# A helical minibinder against a PIN-family toxin

The starting design is a 90-residue minibinder that lays its third helix across a largely helical face of the target, with its first helix making contact alongside. The target is the PIN-family toxin component of a toxin-antitoxin system from Gammaproteobacteria.

Target sequence: MPAFVVDTNILISYALSVHSTPGQAVQKAFRQGRVIYSAATLQELIAKLALPKFDRYVSTKNRAAFIQRFALQAQQIEPTLEVRACRDPKDDMFLSLAVASQATYLISGDKDLLDMKVFQSIPIVTAKAFLDL

Starting design: QSKNERFLLAYLRYKEKLKQEGPKMSAEELRDLRREFERFIREMLYDDDDDDDDDDDDKENKFIVLVLMRLFSFLVRQFIAKKELKRRKQ

Predicted structure:
Amino acid sequence: MPAFVVDTNILISYALSVHSTPGQAVQKAFRQGRVIYSAATLQELIAKLALPKFDRYVSTKNRAAFIQRFALQAQQIEPTLEVRACRDPKDDMFLSLAVASQATYLISGDKDLLDMKVFQSIPIVTAKAFLDL
Amino acid sequence: QSKNERFLLAYLRYKEKLKQEGPKMSAEELRDLRREFERFIREMLYDDDDDDDDDDDDKENKFIVLVLMRLFSFLVRQFIAKKELKRRKQ
């Protein structure tokens, strides 16, 4: 059963538009296997969707509903080991989660993660690349 | 620990308690657990805010608490629904 880790910006793009390339990628990931989050990645998603800049585009109710649906559909896994491989420590939490869940793909738009291409046999791909698989 | 981490930690502890003890709880005990969590997390939201918190963080904290209360309430309702279904089959 495949496992997929998805970075926060991909999830935000999905919350803003179901039909976007990121939104289609997340929906494909749920159809094909498990989408994984940790306490740390959920905390980041909640904090970012709380930002007032989204008030003009998506109501508070709908942003809360999105997070609720995501957390109920996805699987929570907590890494026991921290990875320290990226320039930005926040990216390390996605690598730690991918390792802990034995992820099939890490789906990201982040250049620092994508430049790694593969981490511990886990491919790091864009949403578009994932859709073409 | 930051305040946002404390909120999430509280939710995770109650979620685990629900997972382990919820099958043995009555519907009313499950509603009591939901109310207990909601009271605890709201008290946490307001208890330390007056002395050290930034005003800008107040909106973020309220949103996080809203989301966590919605998540826990949904989980509790699922457990209650399972008990009502079993009762009707008897």

On binder helix 3, Phe63 sits among target Ile46, Leu49, Ala50, Thr60, Arg63, Ala64 and Ile67. The binder's Ile64, Val67, Leu71, Phe74 and Leu75 continue a nonpolar stripe from target Ile46 to Leu72, and its Arg70 hydrogen-bonds to target Gln68. From helix 1, binder Leu8 and Lys15 reach target Ala39 and Gln76, respectively.

Every structure and every verdict on binding here comes from prediction, not measurement. Each round compares a variant with the reference, the best design so far. All mutations are in the binder, and residues belong to the binder unless marked as the target's.

## The middle of helix 3 and the helix 1 flank

Round 1 makes R70T, replacing the arginine that hydrogen-bonds to target Gln68. The variant ranks worse. It cannot be placed reliably on the target, so its contacts are unknown, but threonine is probably too short to make the same bond.

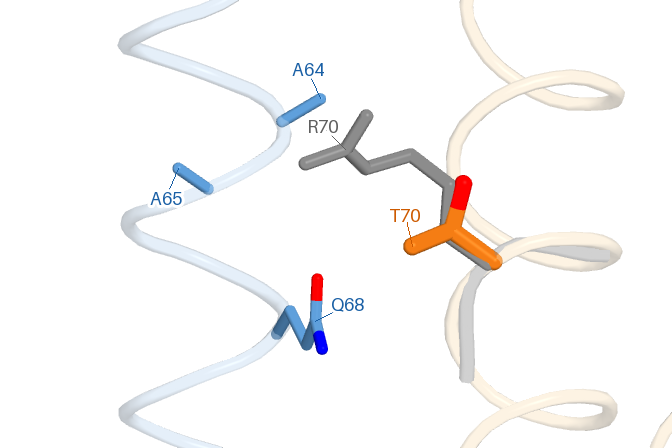
R70T is shown with the old side chain in gray, the new one in orange, and target Ala64, Ala65 and Gln68 in blue. The close-ups each come from a single predicted structure, whose polar contacts are dashed; a bond that most other predictions lack is treated as absent in the text.

Round 2 combines L12F, K15M, F63L and V67I. Leu12 grazes target Ala39 and Gln76, Lys15 bonds to that glutamine, Phe63 fills its pocket, and Val67 rests on target Ala64 and Ile67. The set is computed to be unfavorable. No dependable pose emerges, and although losing a hydrogen-bond donor or an aromatic ring could be costly, no single mutation can be blamed.

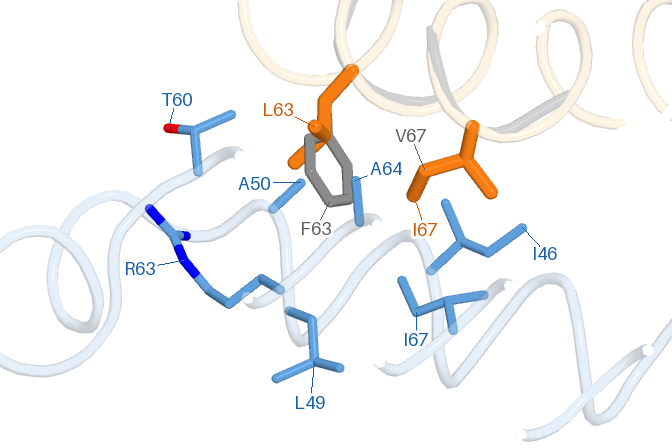
F63L and V67I, with the variant laid onto the earlier design's pose, appear among target residues including Ile46, Ala64 and Ile67.

In round 3, K15R changes the partner of target Gln76 while keeping its positive charge. This is expected to hurt. The binder's placement is uncertain; perhaps the broad guanidinium group fits less well than lysine's compact amine.

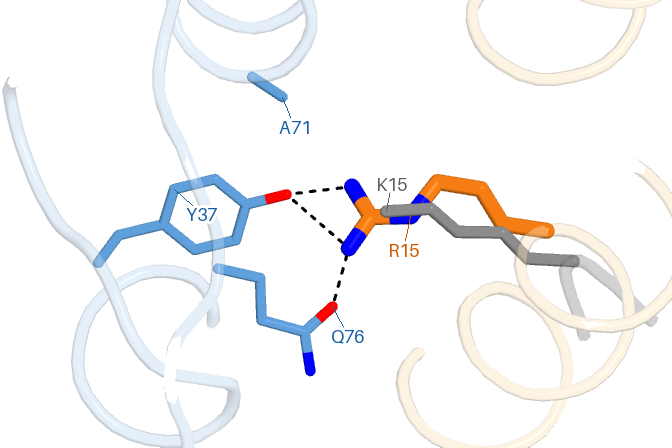
K15R is shown near target Tyr37, Ala71 and Gln76.

## The target's Leu72 patch and the central pocket

Round 4 tests F74G, removing a ring that lies against target Leu72. The variant ranks better and becomes the reference. Gly74 only brushes target Gln68 and Leu72, but Arg70 now packs against target Ala64 and Gln68, and Leu8 reaches target Gln43. The ring may have kept the binder from settling closely.

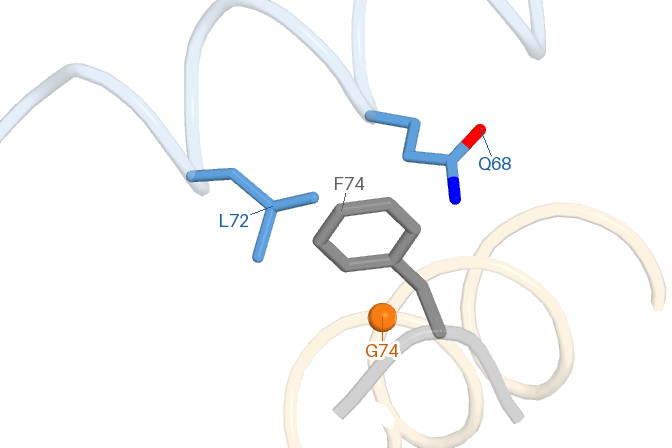
F74G is shown beside target Gln68 and Leu72.

Round 5 makes F63Y, adding a hydroxyl to the ring lodged among target Ile46, Leu49, Ile67 and their neighbors. It ranks far worse, and no trustworthy pose is found. The pocket probably lacks either room or a partner for the hydroxyl, which is costly to bury without a hydrogen bond.

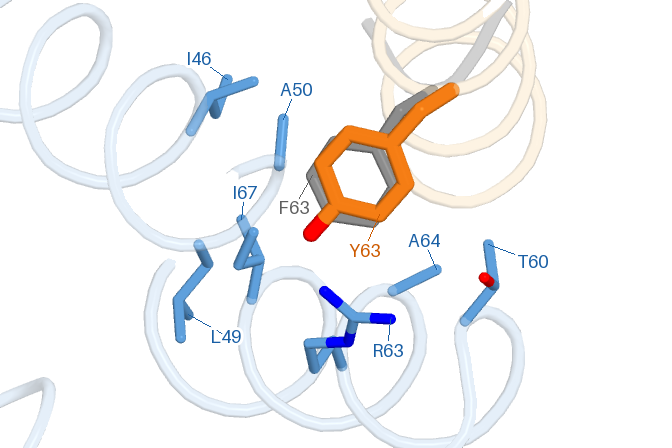
F63Y is shown among target residues including Ile46, Leu49, Thr60 and Ile67.

Round 6 tries R77M, at a residue that only skims target Gln68. The ranking is essentially unchanged, and Arg77 stays. Methionine finds no lasting contact, suggesting that this position lies beyond the useful interface.

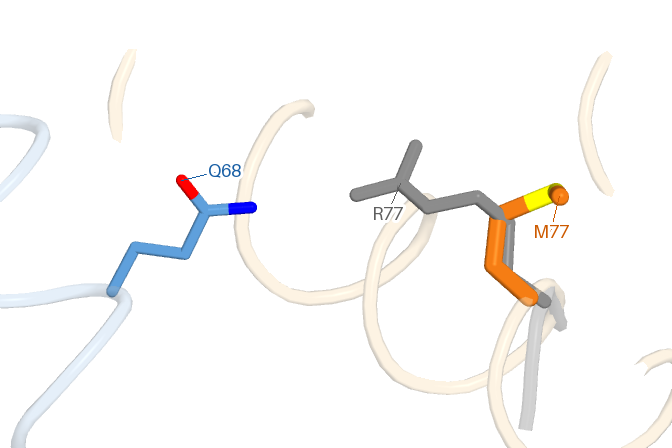
R77M is shown with target Gln68.

In round 7, G74A adds a methyl group where glycine lightly touches target Gln68 and Leu72. The mutation is computed to be strongly favorable and is carried forward. Ala74 packs against target Leu72, although Arg70 loses its contact with target Ala64 and a main-chain hydrogen bond to target Gln68. Alanine plausibly restores nonpolar contact without a ring's bulk, and it supports a helix better than glycine does.

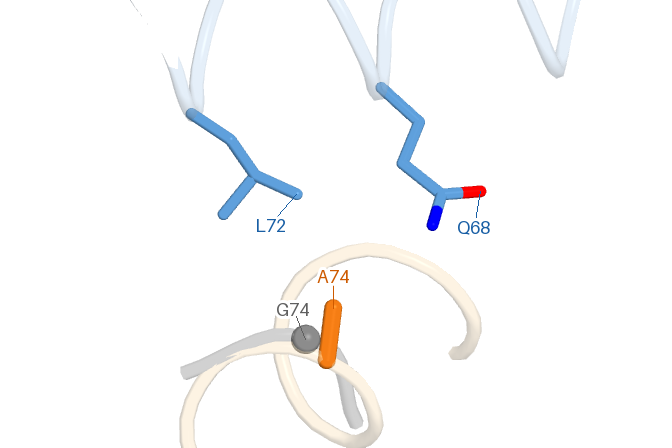
G74A is shown next to target Gln68 and Leu72.

## Helix 1 and the near end of helix 3

Round 8 introduces L8K where leucine lies on target Ala39 and Gln43. The result ranks worse. Lys8 keeps only the glutamine contact, and elsewhere Lys15 loses a hydrogen bond to target Tyr37, Leu71 leaves target Ala71, and Leu75 leaves target Leu72. Trading a branched hydrocarbon for a charged chain seems to disturb the seating of both helices.

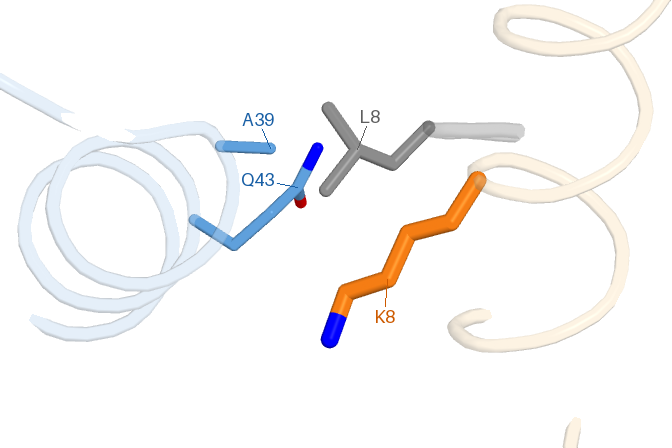
L8K is shown with target Ala39 and Gln43.

Round 9 tests F63L alone, at the ring that spans the pocket from target Ile46 to Thr60 and Arg63. It is expected to hurt greatly. No reliable pose results, but the outcome suggests that nonpolar character is not enough here and that the ring's size and flat shape matter.

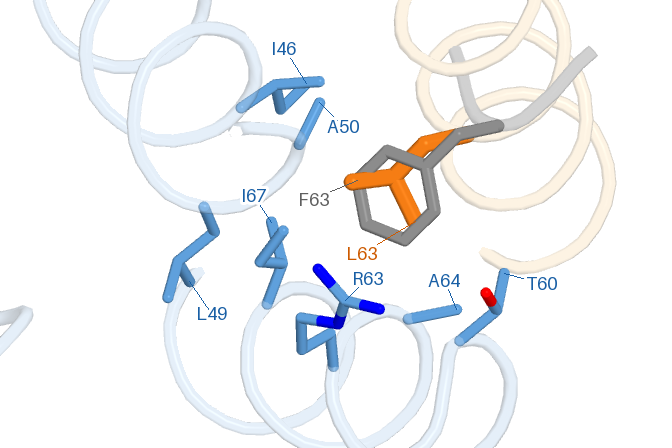
F63L is shown among target residues including Ile46, Thr60, Arg63 and Ile67.

Round 10 makes K59R, at a lysine with no persistent contact with the target. The variant ranks better, and Arg59 joins the reference. The arginine has no stable partner in this model either, so the contacts do not explain the gain.

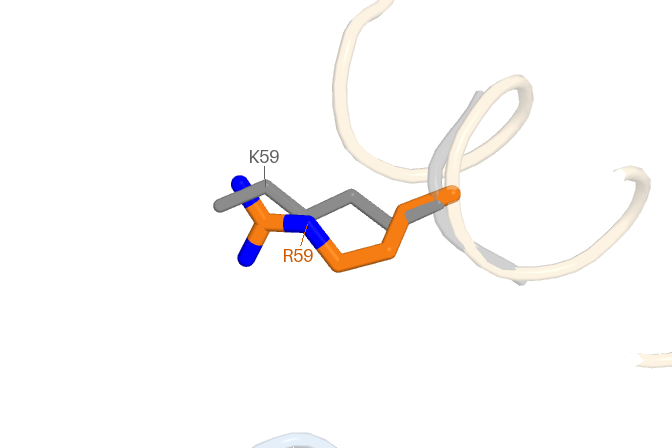
K59R is shown with no target residue close enough to draw.

## Along the length of helix 3

In round 11, V67T swaps a methyl for a hydroxyl on a valine that now touches target Ile46, Ala64 and Ile67. The swap is computed to be unfavorable. Thr67 keeps both isoleucines but loses the alanine, while Ala74 picks up target Gln68. Because valine and threonine are so alike in shape, the likely cost is a polar group in nonpolar surroundings.

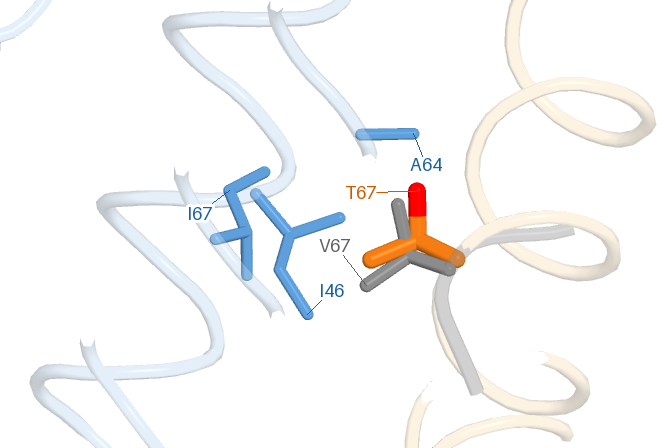
V67T is shown against target Ile46, Ala64 and Ile67.

Round 12 tests L85A, far along helix 3, where leucine makes no sustained contact with the target. The variant ranks level with the reference and is not kept. Alanine makes no such contact either, which probably accounts for the indifference.

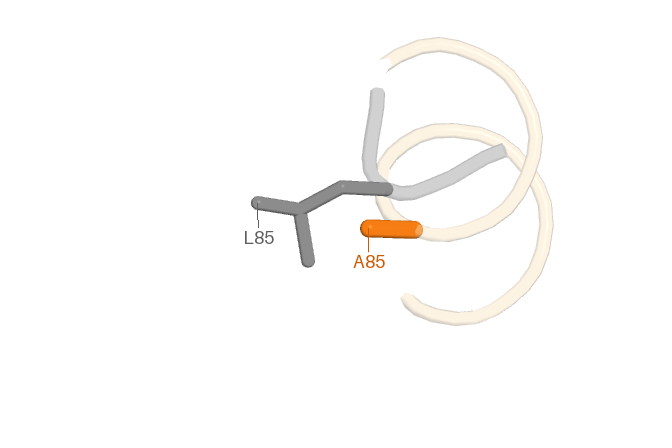
L85A is shown without target residues, none being near enough to draw.

Round 13 makes L71G, deleting a side chain that leans on target Gln68 and Ala71. This design ranks far worse. Gly71 scarcely reaches the glutamine, Arg70 loses its hydrogen bond to it, and Leu8 parts from target Gln43. Leucine appears to brace the surrounding interface, and glycine may both leave a cavity and loosen the helix.

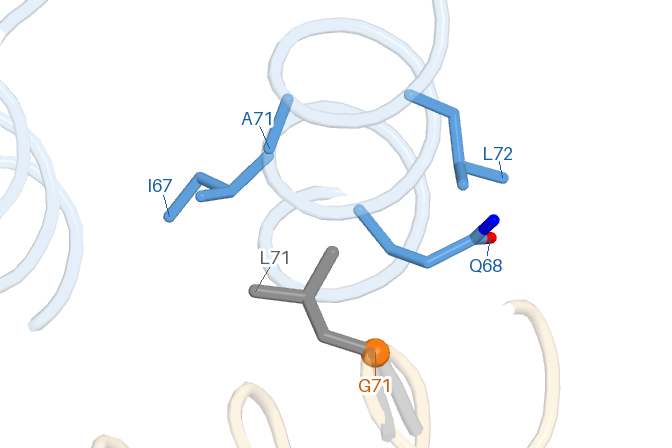
L71G is shown with target Ile67, Gln68, Ala71 and Leu72.

## The pocket and its surroundings

Round 14 applies F63L to the reference that now carries Arg59, in which Phe63 holds its original pocket contacts. The mutation is computed to be strongly unfavorable. This time a pose is available: Leu63 touches target Ile46, Leu49, Ala50 and Ala64 but misses target Thr60, Arg63 and Ile67. New contacts from Glu60, Arg70 and Leu71 do not make up for what looks like an underfilled pocket.

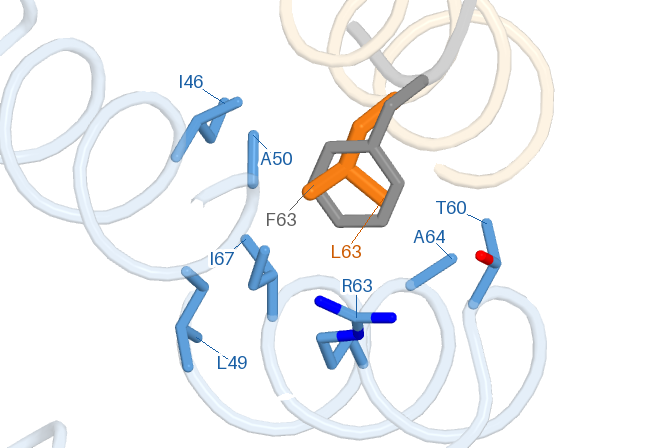
F63L is shown with target Ile46, Leu49, Ala50, Thr60, Arg63, Ala64 and Ile67.

Round 15 brings together S2N, E60A, F63Y and R70Q. Ser2, in a loop, grazes target Gln43, Glu60 rests on target Ala50, and Phe63 occupies the pocket. Arg70 lies along target Ala64, Ala65 and Gln68, hydrogen-bonding to the last. The combination ranks far worse and has no credible pose. Tyr63 could be enough to explain this, given round 5, but the other mutations may contribute.

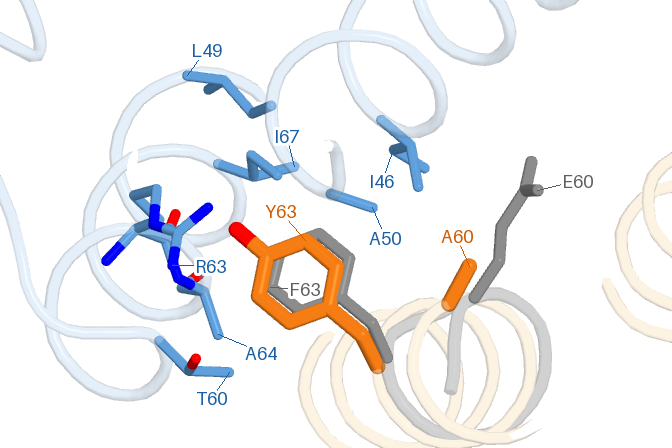
F63Y and E60A are shown near target residues including Ile46, Ala50 and Arg63.

Round 16 combines L8F, K24S, L66R and A74F. Leu8 touches target Ala39 and Gln43, Lys24 has no regular partner, Leu66 meets target Ala64, and Ala74 meets target Leu72. Together the mutations are expected to hurt. Both new rings keep their predecessors' partners, Ser24 stays out of contact, and Arg66 merely brushes target Thr60. Leu12 gains target Ala39, but Phe63 loses target Ile46, and Arg70 no longer packs against target Ala65 and Gln68. Bulk at position 74 is a plausible cause, in line with round 4, though the lost leucine at 66 may also matter.

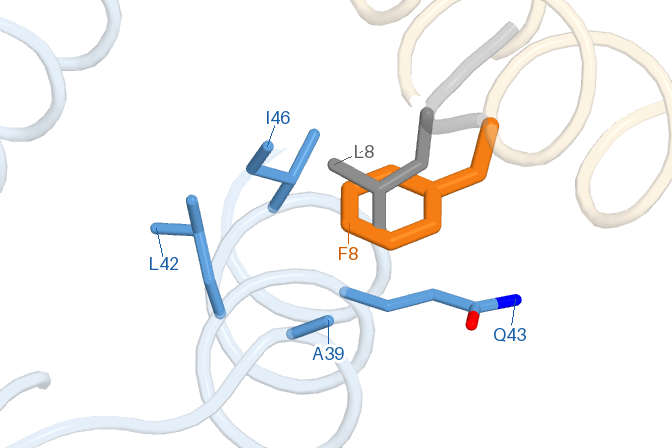
L8F is shown beside target Ala39, Leu42, Gln43 and Ile46.

In round 17, R70F replaces the arginine that stretches over target Ala64 and Ala65 and bonds to target Gln68. The variant ranks far worse. Phe70 packs against target Ala64 and Gln68 and makes a main-chain hydrogen bond to the glutamine, but the side-chain bond and the contact with target Ala65 are gone. Taken with R70T, this suggests that the site needs both reach and a polar tip.

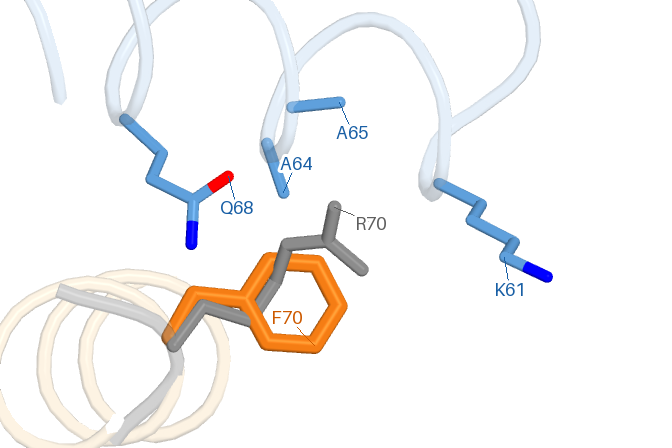
R70F is shown with target Lys61, Ala64, Ala65 and Gln68.

## The rim of the interface

Round 18 makes E60L, I64M, A74G and L75F. Glu60 lies on target Ala50 and Ile64 on target Ile46, while Ala74 and Leu75 share target Leu72. The set is computed to be favorable and becomes the reference. Leu60 now rests on target Ala47, Met64 and Phe75 keep their predecessors' partners, and Gly74 makes only glancing contact. Asn4 gains a hydrogen bond to target Gln43, Leu12 packs against target Ala39, and Arg70 adds a main-chain bond to target Gln68.

Leucine may suit the alanine-lined rim better than glutamate does. Since alanine clearly outranks glycine at position 74 in round 7, the other mutations may be offsetting a cost there, or the larger Phe75 may change what fits beside it. Their separate effects are unknown.

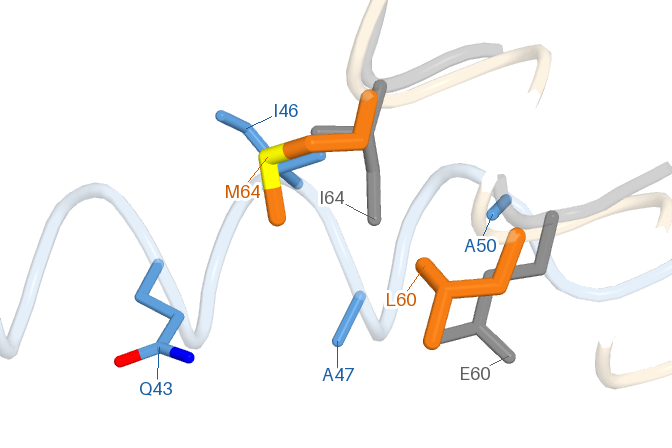
E60L and I64M are shown with target Gln43, Ile46, Ala47 and Ala50.

Round 19 tests L8F alone, where leucine now touches only target Gln43. The change is expected to neither help nor hurt, and Leu8 is retained. Phe8 spreads over target Ala39, Leu42 and Gln43, but Asn4 loses its bond to that glutamine and Leu71 loses target Ala71. The gains and losses plausibly cancel.

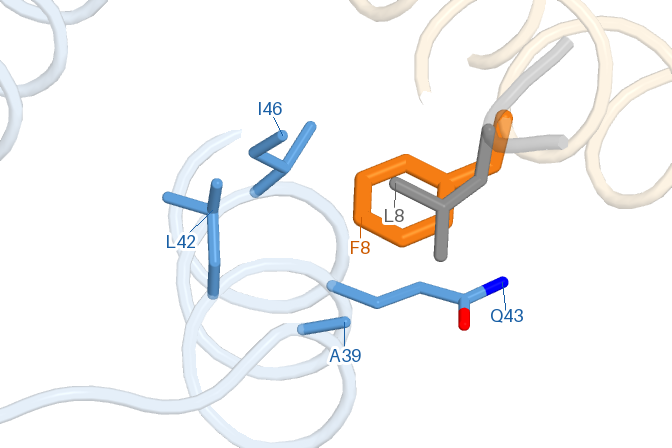
L8F is shown among target Ala39, Leu42, Gln43 and Ile46.

## The interface as a whole

The best design overall is that of round 18. It differs from the start by K59R, E60L, I64M, F74G and L75F, ranks far better, and has a confidently predicted interface.

Final design: QSKNERFLLAYLRYKEKLKQEGPKMSAEELRDLRREFERFIREMLYDDDDDDDDDDDDRLNKFMVLVLMRLFSGFVRQFIAKKELKRRKQ

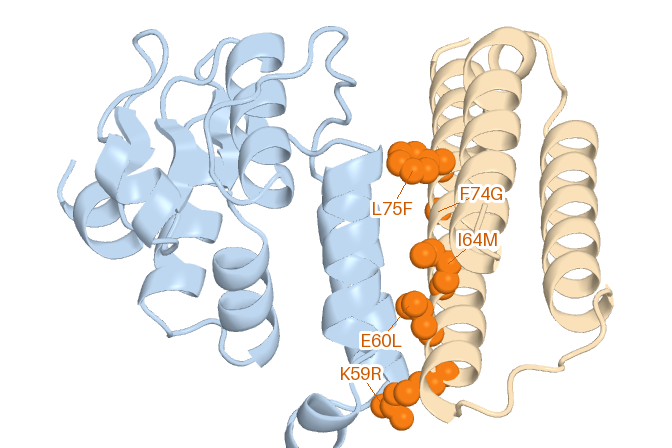
The whole final complex is shown with the target in pale blue, the binder in pale orange, and the side chains that differ from the start as orange spheres.

In this complex Arg59 forms a salt bridge with target Asp55, hydrogen-bonds to the backbone of target Ala50 and lies against target Pro52, though it also approaches the like charge of target Arg63. These contacts are not seen in round 10, so they offer only a tentative reason for that gain.

The predictions favor a binder whose helix 3 carries the interface through positions 63, 67, 70 and 71. They call for phenylalanine at 63 to fill the pocket, a compact nonpolar valine at 67, arginine at 70 to reach and bond to target Gln68, and leucine's hydrophobic bulk at 71. Position 74 does best small, with alanine preferred in isolation and glycine accepted alongside Leu60, Met64 and Phe75, which are supported only as a group. Arginine is favored at 59, and helix 1 does best with leucine or phenylalanine at 8 and lysine at 15. Positions 77 and 85 appear indifferent to the changes tried.

The changes to avoid, by the same predictions, are shrinking or hydroxylating the ring at 63, adding polarity at 67 or charge at 8, and stripping the side chain from 71. Threonine or phenylalanine at 70, arginine at 15 and a large ring at 74 are also expected to hurt.